# Designing a minibinder for a bacterial fermentation/respiration switch protein

Target sequence, possibly one domain of the protein: MLQHLANVPWVDHTRVAAFGFRFGANIAVRLGYLESQRLKAVACLGPVVHGLLVDPLHQGRVPEMYLDVLASRLGMHDASDDALRVELNRYSLKVQGLLGRRCPTPMLSGFWKDDPFSPEEESRLITSSSSDGKLLEIPFNPVYRNFDHALRQIARWISHRFS

Starting binder, 69 residues: SSSSFFIDDDPSDPSLPGRLALIRDEEDGIRLRVAVFKDPLFSVLLLTPDDGSPPPGEEEEVSFEELFD

The predicted pose of the binder on its target:
Amino acid sequence: MLQHLANVPWVDHTRVAAFGFRFGANIAVRLGYLESQRLKAVACLGPVVHGLLVDPLHQGRVPEMYLDVLASRLGMHDASDDALRVELNRYSLKVQGLLGRRCPTPMLSGFWKDDPFSPEEESRLITSSSSDGKLLEIPFNPVYRNFDHALRQIARWISHRFS
Amino acid sequence: SSSSFFIDDDPSDPSLPGRLALIRDEEDGIRLRVAVFKDPLFSVLLLTPDDGSPPPGEEEEVSFEELFD
């Protein structure tokens, strides 16, 4: 999929940005490293790029049912906990050797207080790795509130990167 | 699900967008074209400026939030 970015014929290939929510942010940030010559910007909301993937059983942060959702999404719903843990580790962009290295693509990452899946540190890992990082704290109460405000800020930021 | 993180879309050819959309917000002056790309695990949005050219296929005007259902 990532190798097909240049094959989208109706997209202005000189002015493209990527946006991901949760695990979609993992793909978007990876594109920011691998396609830095094409992407003007990467934006994330509640990203899952490292912390959850290397320590999914961290006490008090992530409900066990969320790990079942991850296993299902990976086609590993019958896997042992150890097999799932190994596979999740491979999805960490820090373990892949990308995050922690300087990325020339501008990156925005949004987080909100008490997000058990993506604490502030996850967004800071992304923005500190970018040459032009923007950290966005969202005054969010969960589910269907304040997402409009956050999404407008992200869209505005992306639009400015095309200027 | 209303708490889903991204649309878990059809398996379609990964070289083709799963959905084409237009984001327009007159208050903020935002005009973006969006292609929703599917991979086996998660979706990502590719965004470009809306330059007014005709789209290559079906395109619907949506709010930014509607892309995350």

The site centers on a target strand, Ala17 to Phe21, which pairs with the binder's fourth strand. Around it lie the target's N-terminal segment, including Leu5 and Trp10, a patch containing Phe23, Ile27 and Tyr91, and a helix bearing Leu151, Arg152 and Arg156.

Every structure here is a computer model, and every verdict on binding comes from a prediction about the interface, not from measurement. All mutations are in the binder. Each design is made from and compared with the baseline, the best design up to that point.

1. What follows from changing aspartate 28 to asparagine and valine 44 to alanine? Predicted binding is reduced, and the model cannot place the binder reliably. Loop residue Asp28 forms salt bridges with the target's Arg152 and Arg156, while Val44, on strand 4, rests against target Ile27 and Ala28. Losing either the charge or the nonpolar bulk could be responsible.

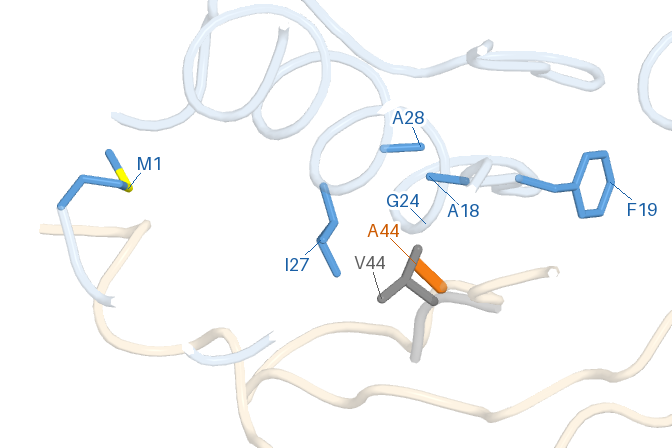
Valine 44 to alanine near target Gly24, Ile27 and Ala28, with the old side chain gray, the new one orange and target residues blue. Dashes in these pictures mark polar contacts in a single prediction; some don't hold up in repeat predictions, and the text doesn't count them.

2. How does the binder fare with leucine 32 to isoleucine and phenylalanine 37 to lysine? Predicted binding is reduced, with no dependable docking. On strand 3, Leu32 meets the target's Ala155, Ile158 and Phe162, and Phe37 meets its Met1. Altered branching or a new charge may suit these nonpolar partners poorly.

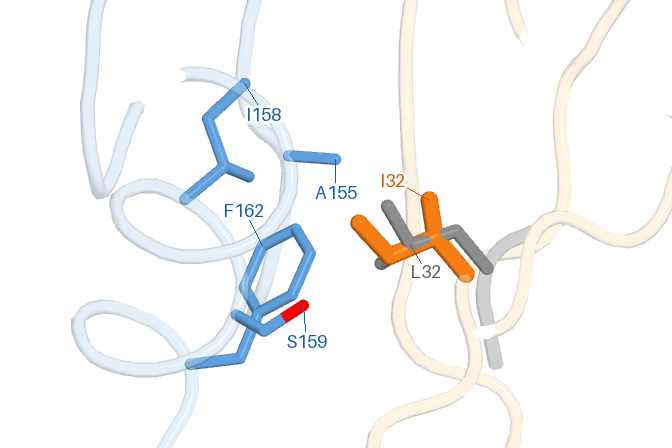
Leucine 32 to isoleucine beside target Ala155, Ile158 and Phe162.

3. What about leucine 47 to arginine with glutamate 65 to tyrosine? The pair reduces predicted binding and leaves the binder's position uncertain. Leu47 bonds through its backbone to target Ala17 and lies against target Ala18 and Ile158, probably an awkward setting for a long, charged side chain. Glu65, in the binder's helix, only grazes target Asp148 and Leu151.

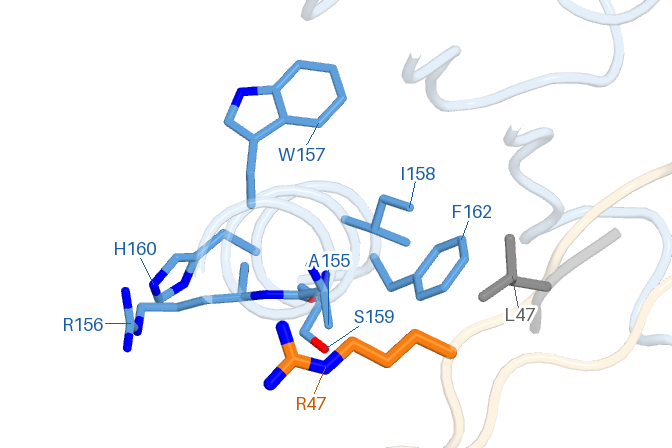
Leucine 47 to arginine, overlaid on the earlier pose, near target Ala155, Ile158 and Phe162.

4. What is the effect of glycine 18 to tyrosine and phenylalanine 68 to leucine? Predicted binding is improved, and this becomes the baseline. Tyr18 reaches the target's Val8 from a loop where glycine has no lasting partner. Leu68, at the end of the binder's helix, retains target Phe19 and Phe21 and adds Leu151. Binder Phe5 and Phe6 also gain target Ile27, so broader nonpolar contact plausibly helps.

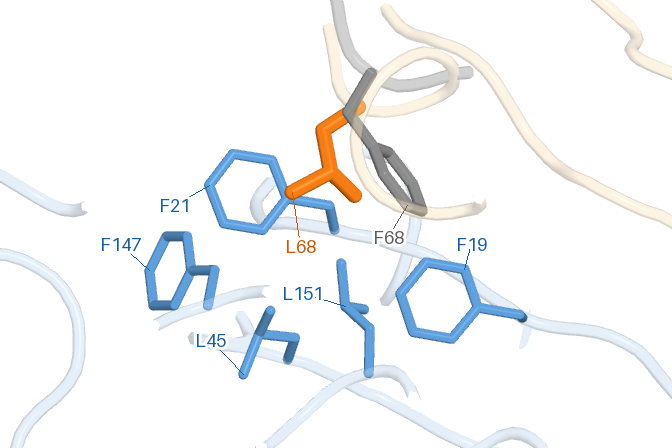
Phenylalanine 68 to leucine among target Phe19, Phe21 and Leu151.

5. Does it matter if phenylalanine 5 goes to glutamate and aspartate 69 to glutamate? Predicted binding is essentially unchanged, and the baseline stays. Phe5, on strand 1, touches the target's Asn26, Ile27 and Tyr91, whereas Glu5 finds no regular partner. Neither acid at position 69 engages the target. The ring's contacts appear dispensable in this arrangement.

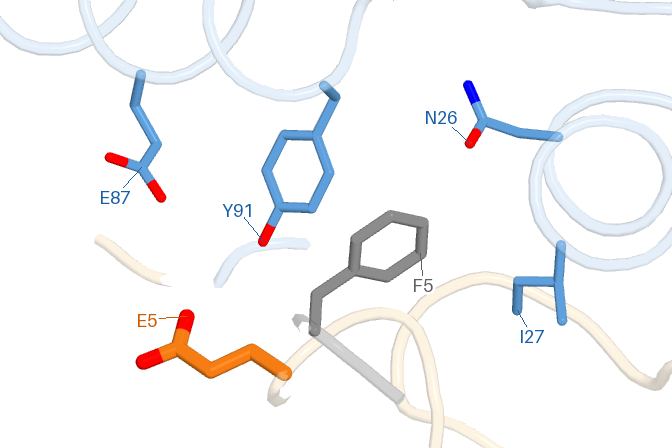
Phenylalanine 5 to glutamate near target Asn26, Ile27 and Tyr91.

6. Where do arginine 33 to lysine and phenylalanine 64 to arginine lead? To reduced predicted binding and a shifted pose. On strand 3, Lys33 preserves arginine's contact and backbone hydrogen bond with target Trp10. In the helix, however, Phe64 fits among target Phe19, Leu151, Ile154 and Ala155, while Arg64 reaches only Phe147. Losing that hydrophobic cluster is the likelier cause.

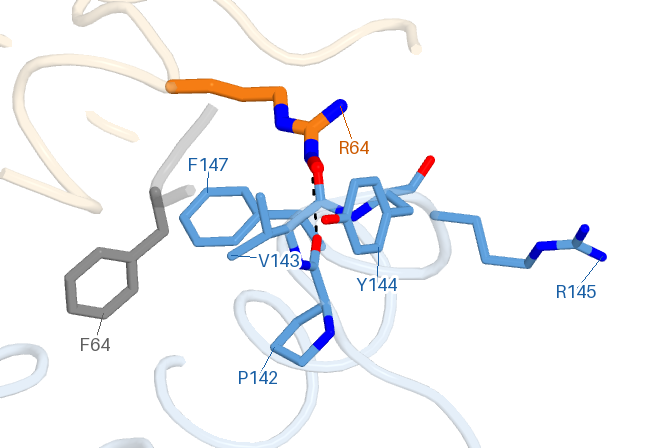
Phenylalanine 64 to arginine, with the old binder overlaid on the new pose, near target Tyr144, Arg145 and Phe147.

7. What comes of arginine 33 to glutamine and leucine 45 to phenylalanine? Predicted binding is sharply reduced, and no trustworthy complex emerges. Leu45, on strand 4, meets target Phe19 through both backbone and side chain, so a rigid ring might disturb the strand pairing. The shorter glutamine might also fail to hold target Trp10 as arginine does.

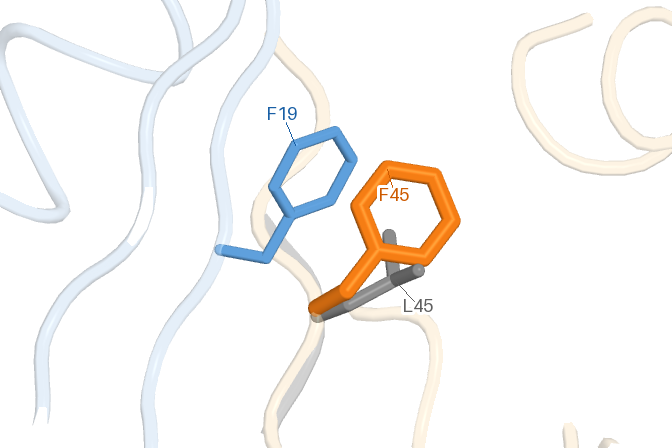
Leucine 45 to phenylalanine next to target Phe19.

8. How do serine 43 to aspartate and glutamate 59 to threonine affect the design? They leave predicted binding about the same and are not kept. Both loop positions are marginal: residue 43 skims target Gly24 before and after, and residue 59 loses a faint touch on target Trp10. As the pose moves, binder Leu41 and Phe42 replace Phe5 against target Tyr91, perhaps an even trade.

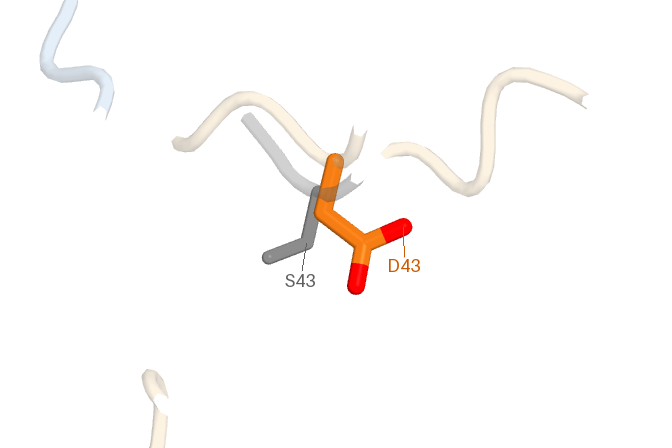
Serine 43 to aspartate, with no target residue close enough to draw.

9. What happens with phenylalanine 6 to methionine, aspartate 28 to glutamate and leucine 32 to glutamine? Predicted binding is reduced, and the docking becomes unreliable. Binder Phe6 contacts target Met1 and Ile27, Asp28 pairs with target Arg156, and Leu32 leans on target Ala155 and Phe162. A polar amide at that last spot is a reasonable suspect, though the other mutations could contribute.

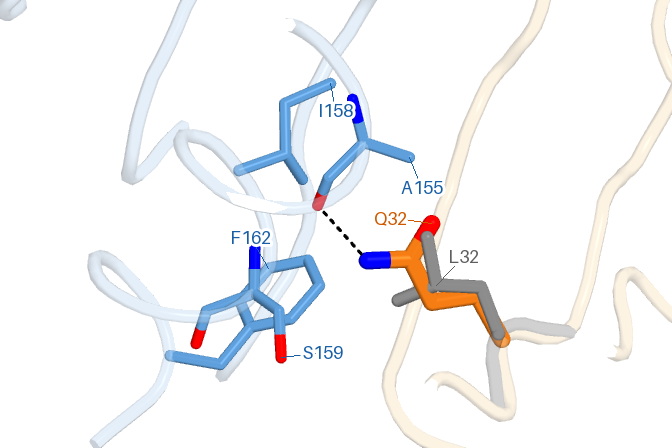
Leucine 32 to glutamine beside target Ala155, Ile158 and Phe162.

10. And arginine 33 to alanine with leucine 41 to lysine? Predicted binding is greatly reduced, with no clear placement of the binder. Alanine lacks the reach that lets Arg33 lie along target Trp10. Loop residue Leu41 sits against target Arg73, where lysine could bring positive charges together.

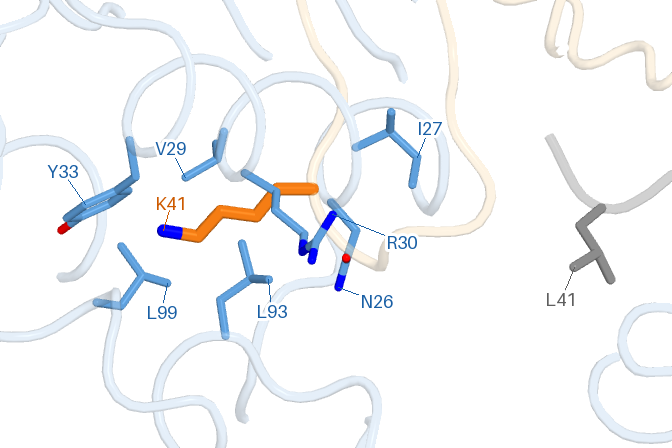
Leucine 41 to lysine, overlaid on the earlier pose, near target Asn26, Ile27 and Arg30.

11. What results from leucine 46 to isoleucine and leucine 47 to isoleucine? Predicted binding is improved, giving a new baseline. Ile46 keeps the target's Met1, Leu2, Leu5 and Ala18. Ile47 keeps the backbone bond to target Ala17, while its other contacts move from Ala18 and Phe19 to Ala17 and Ile158. The pose shifts, taking binder Phe5 to target Leu151. Isoleucine favors strand conformations, which may steady this edge of the sheet.

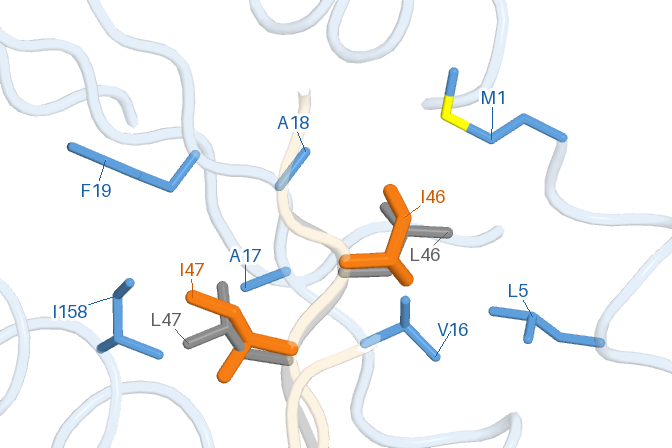
Leucines 46 and 47 to isoleucine near target Leu5, Ala17, Ala18 and Ile158.

12. How does serine 3 to aspartate work out alongside aspartate 28 to tyrosine? Predicted binding is reduced. Position 3, near the binder's N-terminus, loses only a glancing contact with target Arg152. Tyr28 lies against target Arg152 and Arg156 but cannot form aspartate's salt bridge to Arg156, suggesting that bulk is a poor substitute for charge here.

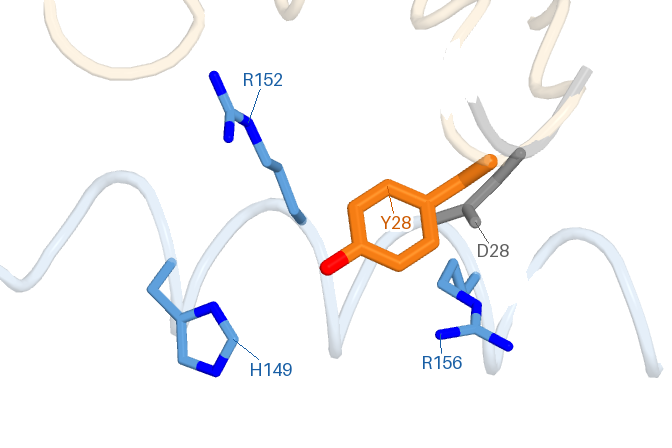
Aspartate 28 to tyrosine beside target Arg152 and Arg156.

13. What do leucine 20 to isoleucine and aspartate 51 to lysine do? They reduce predicted binding markedly, and the modelled pose cannot be trusted. Leu20, on strand 2, touches target Trp10, while loop residue Asp51 has no consistent target partner. A poorer fit or the charge reversal might matter, but the contacts do not explain so large a drop.

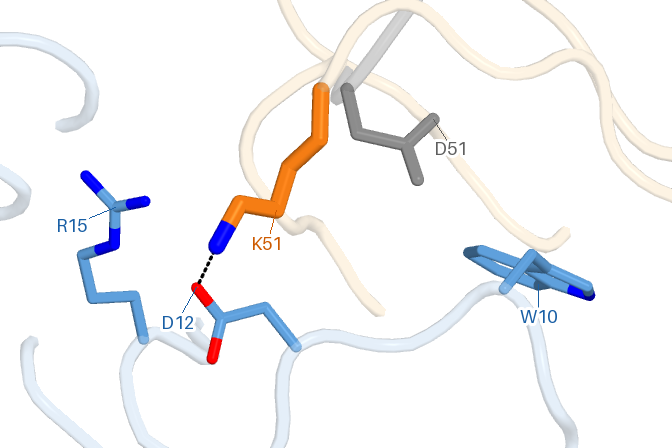
Aspartate 51 to lysine near target Trp10, Asp12 and Arg15.

14. What is the outcome of phenylalanine 5 to isoleucine and glutamate 27 to methionine? Predicted binding is strongly reduced. Ile5 loses the ring's contact with target Leu151, and loop position 27 has no stable partner either way. Design 5 tolerates losing Phe5, so the ring may matter only in this newer pose, or the lost negative charge may be responsible. The contacts leave this unresolved.

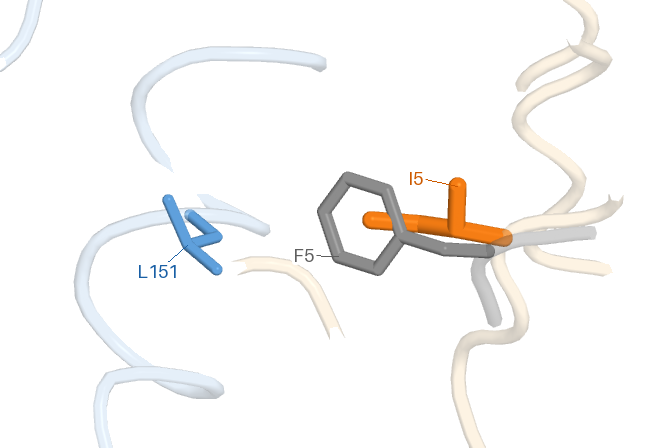
Phenylalanine 5 to isoleucine next to target Leu151.

15. What if alanine 35 goes to phenylalanine and phenylalanine 42 to glycine? Predicted binding is improved, and both mutations enter the baseline. On strand 3, Ala35 reaches only target Leu5, whereas Phe35 also meets Val8, Trp10 and Val11, apparently filling a hydrophobic hollow. Gly42 gives up firm contact with target Phe23 and Ile27, but binder Leu41 and Asp39 pick these up, perhaps because the loop can settle differently.

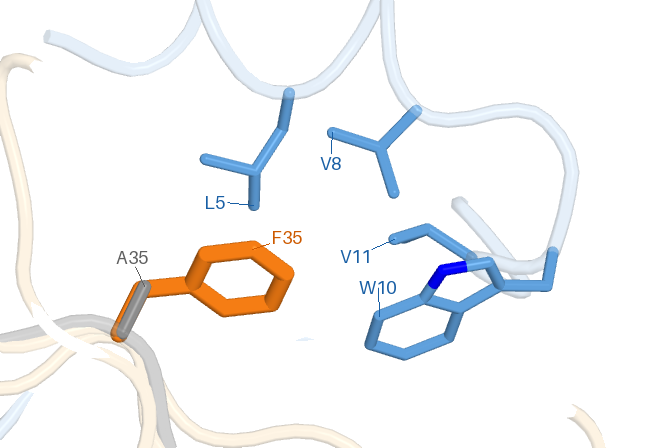
Alanine 35 to phenylalanine among target Leu5, Val8, Trp10 and Val11.

16. How do aspartate 25 to glutamine, valine 44 to methionine and threonine 48 to valine perform together? Predicted binding is reduced by a wide margin. On strand 2, Gln25 still touches target Arg152 but loses the salt bridge. On strand 4, Met44 trades target Gly24 for Ala28 and Leu31, and Val48 settles on target Val16, which threonine only brushes. The added nonpolar contact may not repay the lost charge pair, or methionine may crowd the strand.

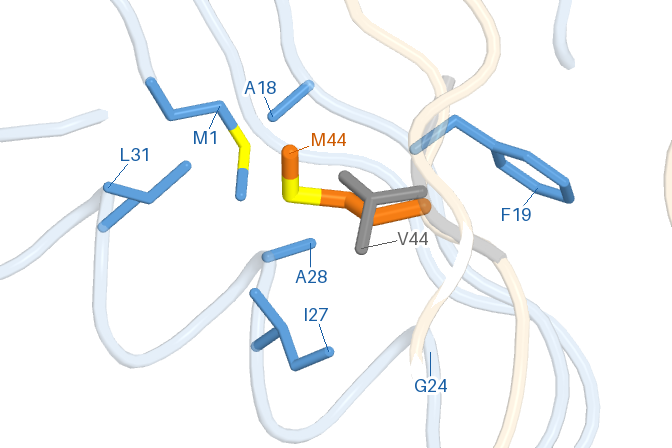
Valine 44 to methionine near target Met1, Ile27, Ala28 and Leu31.

17. What follows from glutamate 27 to glutamine and glycine 42 to alanine? Predicted binding is reduced. In this baseline Glu27 forms a salt bridge with target Arg152, which Gln27 replaces with a hydrogen bond. Ala42 gains firmer contact with target Phe23 but restricts the loop's backbone more than glycine does. Either effect could account for the decline.

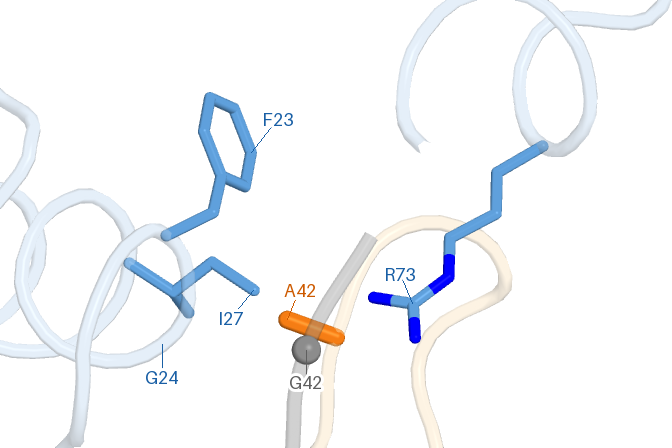
Glycine 42 to alanine near target Phe23, Gly24 and Ile27.

18. What about glutamate 27 to aspartate and glutamate 59 to aspartate? Predicted binding is reduced here too. Asp27 keeps the charge but, being one carbon shorter, no longer pairs with target Arg152. Position 59 stays clear of the target in both forms, which points to reach at position 27 as the probable issue.

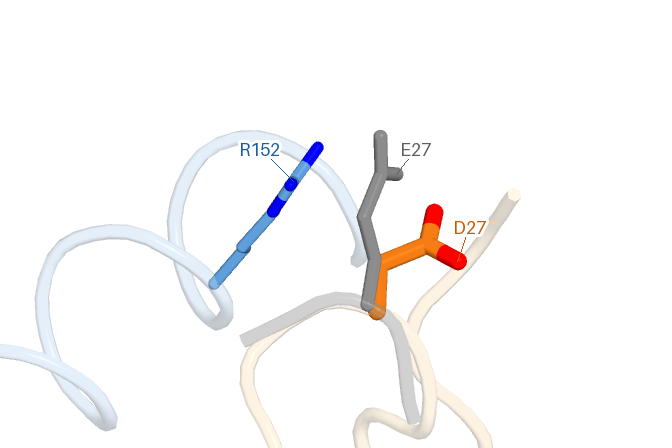
Glutamate 27 to aspartate beside target Arg152.

19. How does the binder respond to aspartate 9 to valine, leucine 41 to phenylalanine and glutamate 66 to aspartate? Predicted binding is improved, and all three are kept. Phe41 retains the target's Phe23, Leu74 and Tyr91 and the backbone hydrogen bond to Arg73, giving up packing against Arg73 while adding Asn26 and Ile27. Positions 9, on strand 1, and 66, in the helix, make no sustained target contact. The broader ring is the most visible explanation, though its effect is not isolated.

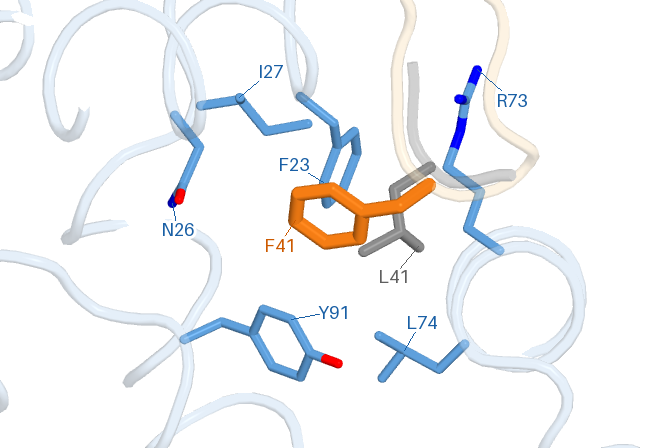
Leucine 41 to phenylalanine among target Phe23, Asn26, Ile27, Arg73, Leu74 and Tyr91.

Design 19 is the best overall, with a confidently modelled interface and predicted binding much improved over the start. It carries the mutations of designs 4, 11, 15 and 19.

Final binder: SSSSFFIDVDPSDPSLPYRLALIRDEEDGIRLRVFVFKDPFGSVLIITPDDGSPPPGEEEEVSFEDLLD

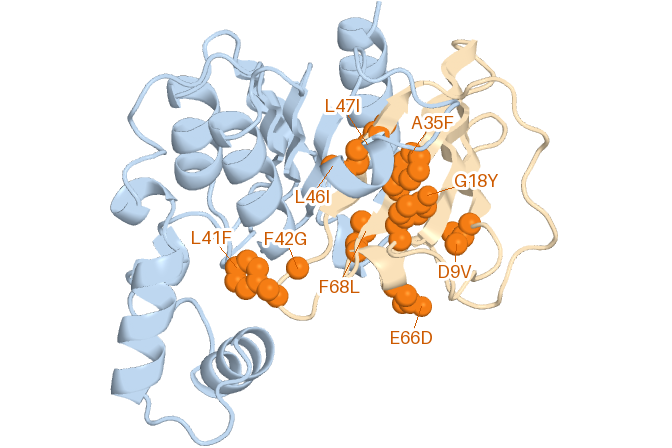
The final complex, with the target pale blue, the binder pale orange and side chains that differ from the start shown as orange spheres.

What does this target want from a binder? The predictions favor a hydrophobic strand paired with the target's Ala17 and Phe19, using binder Val44, Leu45, Ile46 and Ile47. Around it they favor aromatic rings at binder position 35, toward target Leu5, Trp10 and Val11, and at position 41, toward target Phe23, Ile27 and Tyr91, with glycine at 42. Binder Leu32, Phe64 and Leu68 supply further nonpolar contact, and Arg33 lies against target Trp10. Facing the target's Arg152 and Arg156, the preferred residues are acidic: binder Asp25, Glu27 and Asp28.

The predictions disfavor designs that neutralize or resize those acids, put positive charges at hydrophobic positions 37, 41, 47 or 64, enlarge residues 44 or 45, or replace Leu32 or Arg33. Because every design combines mutations, these preferences for individual positions remain inferences.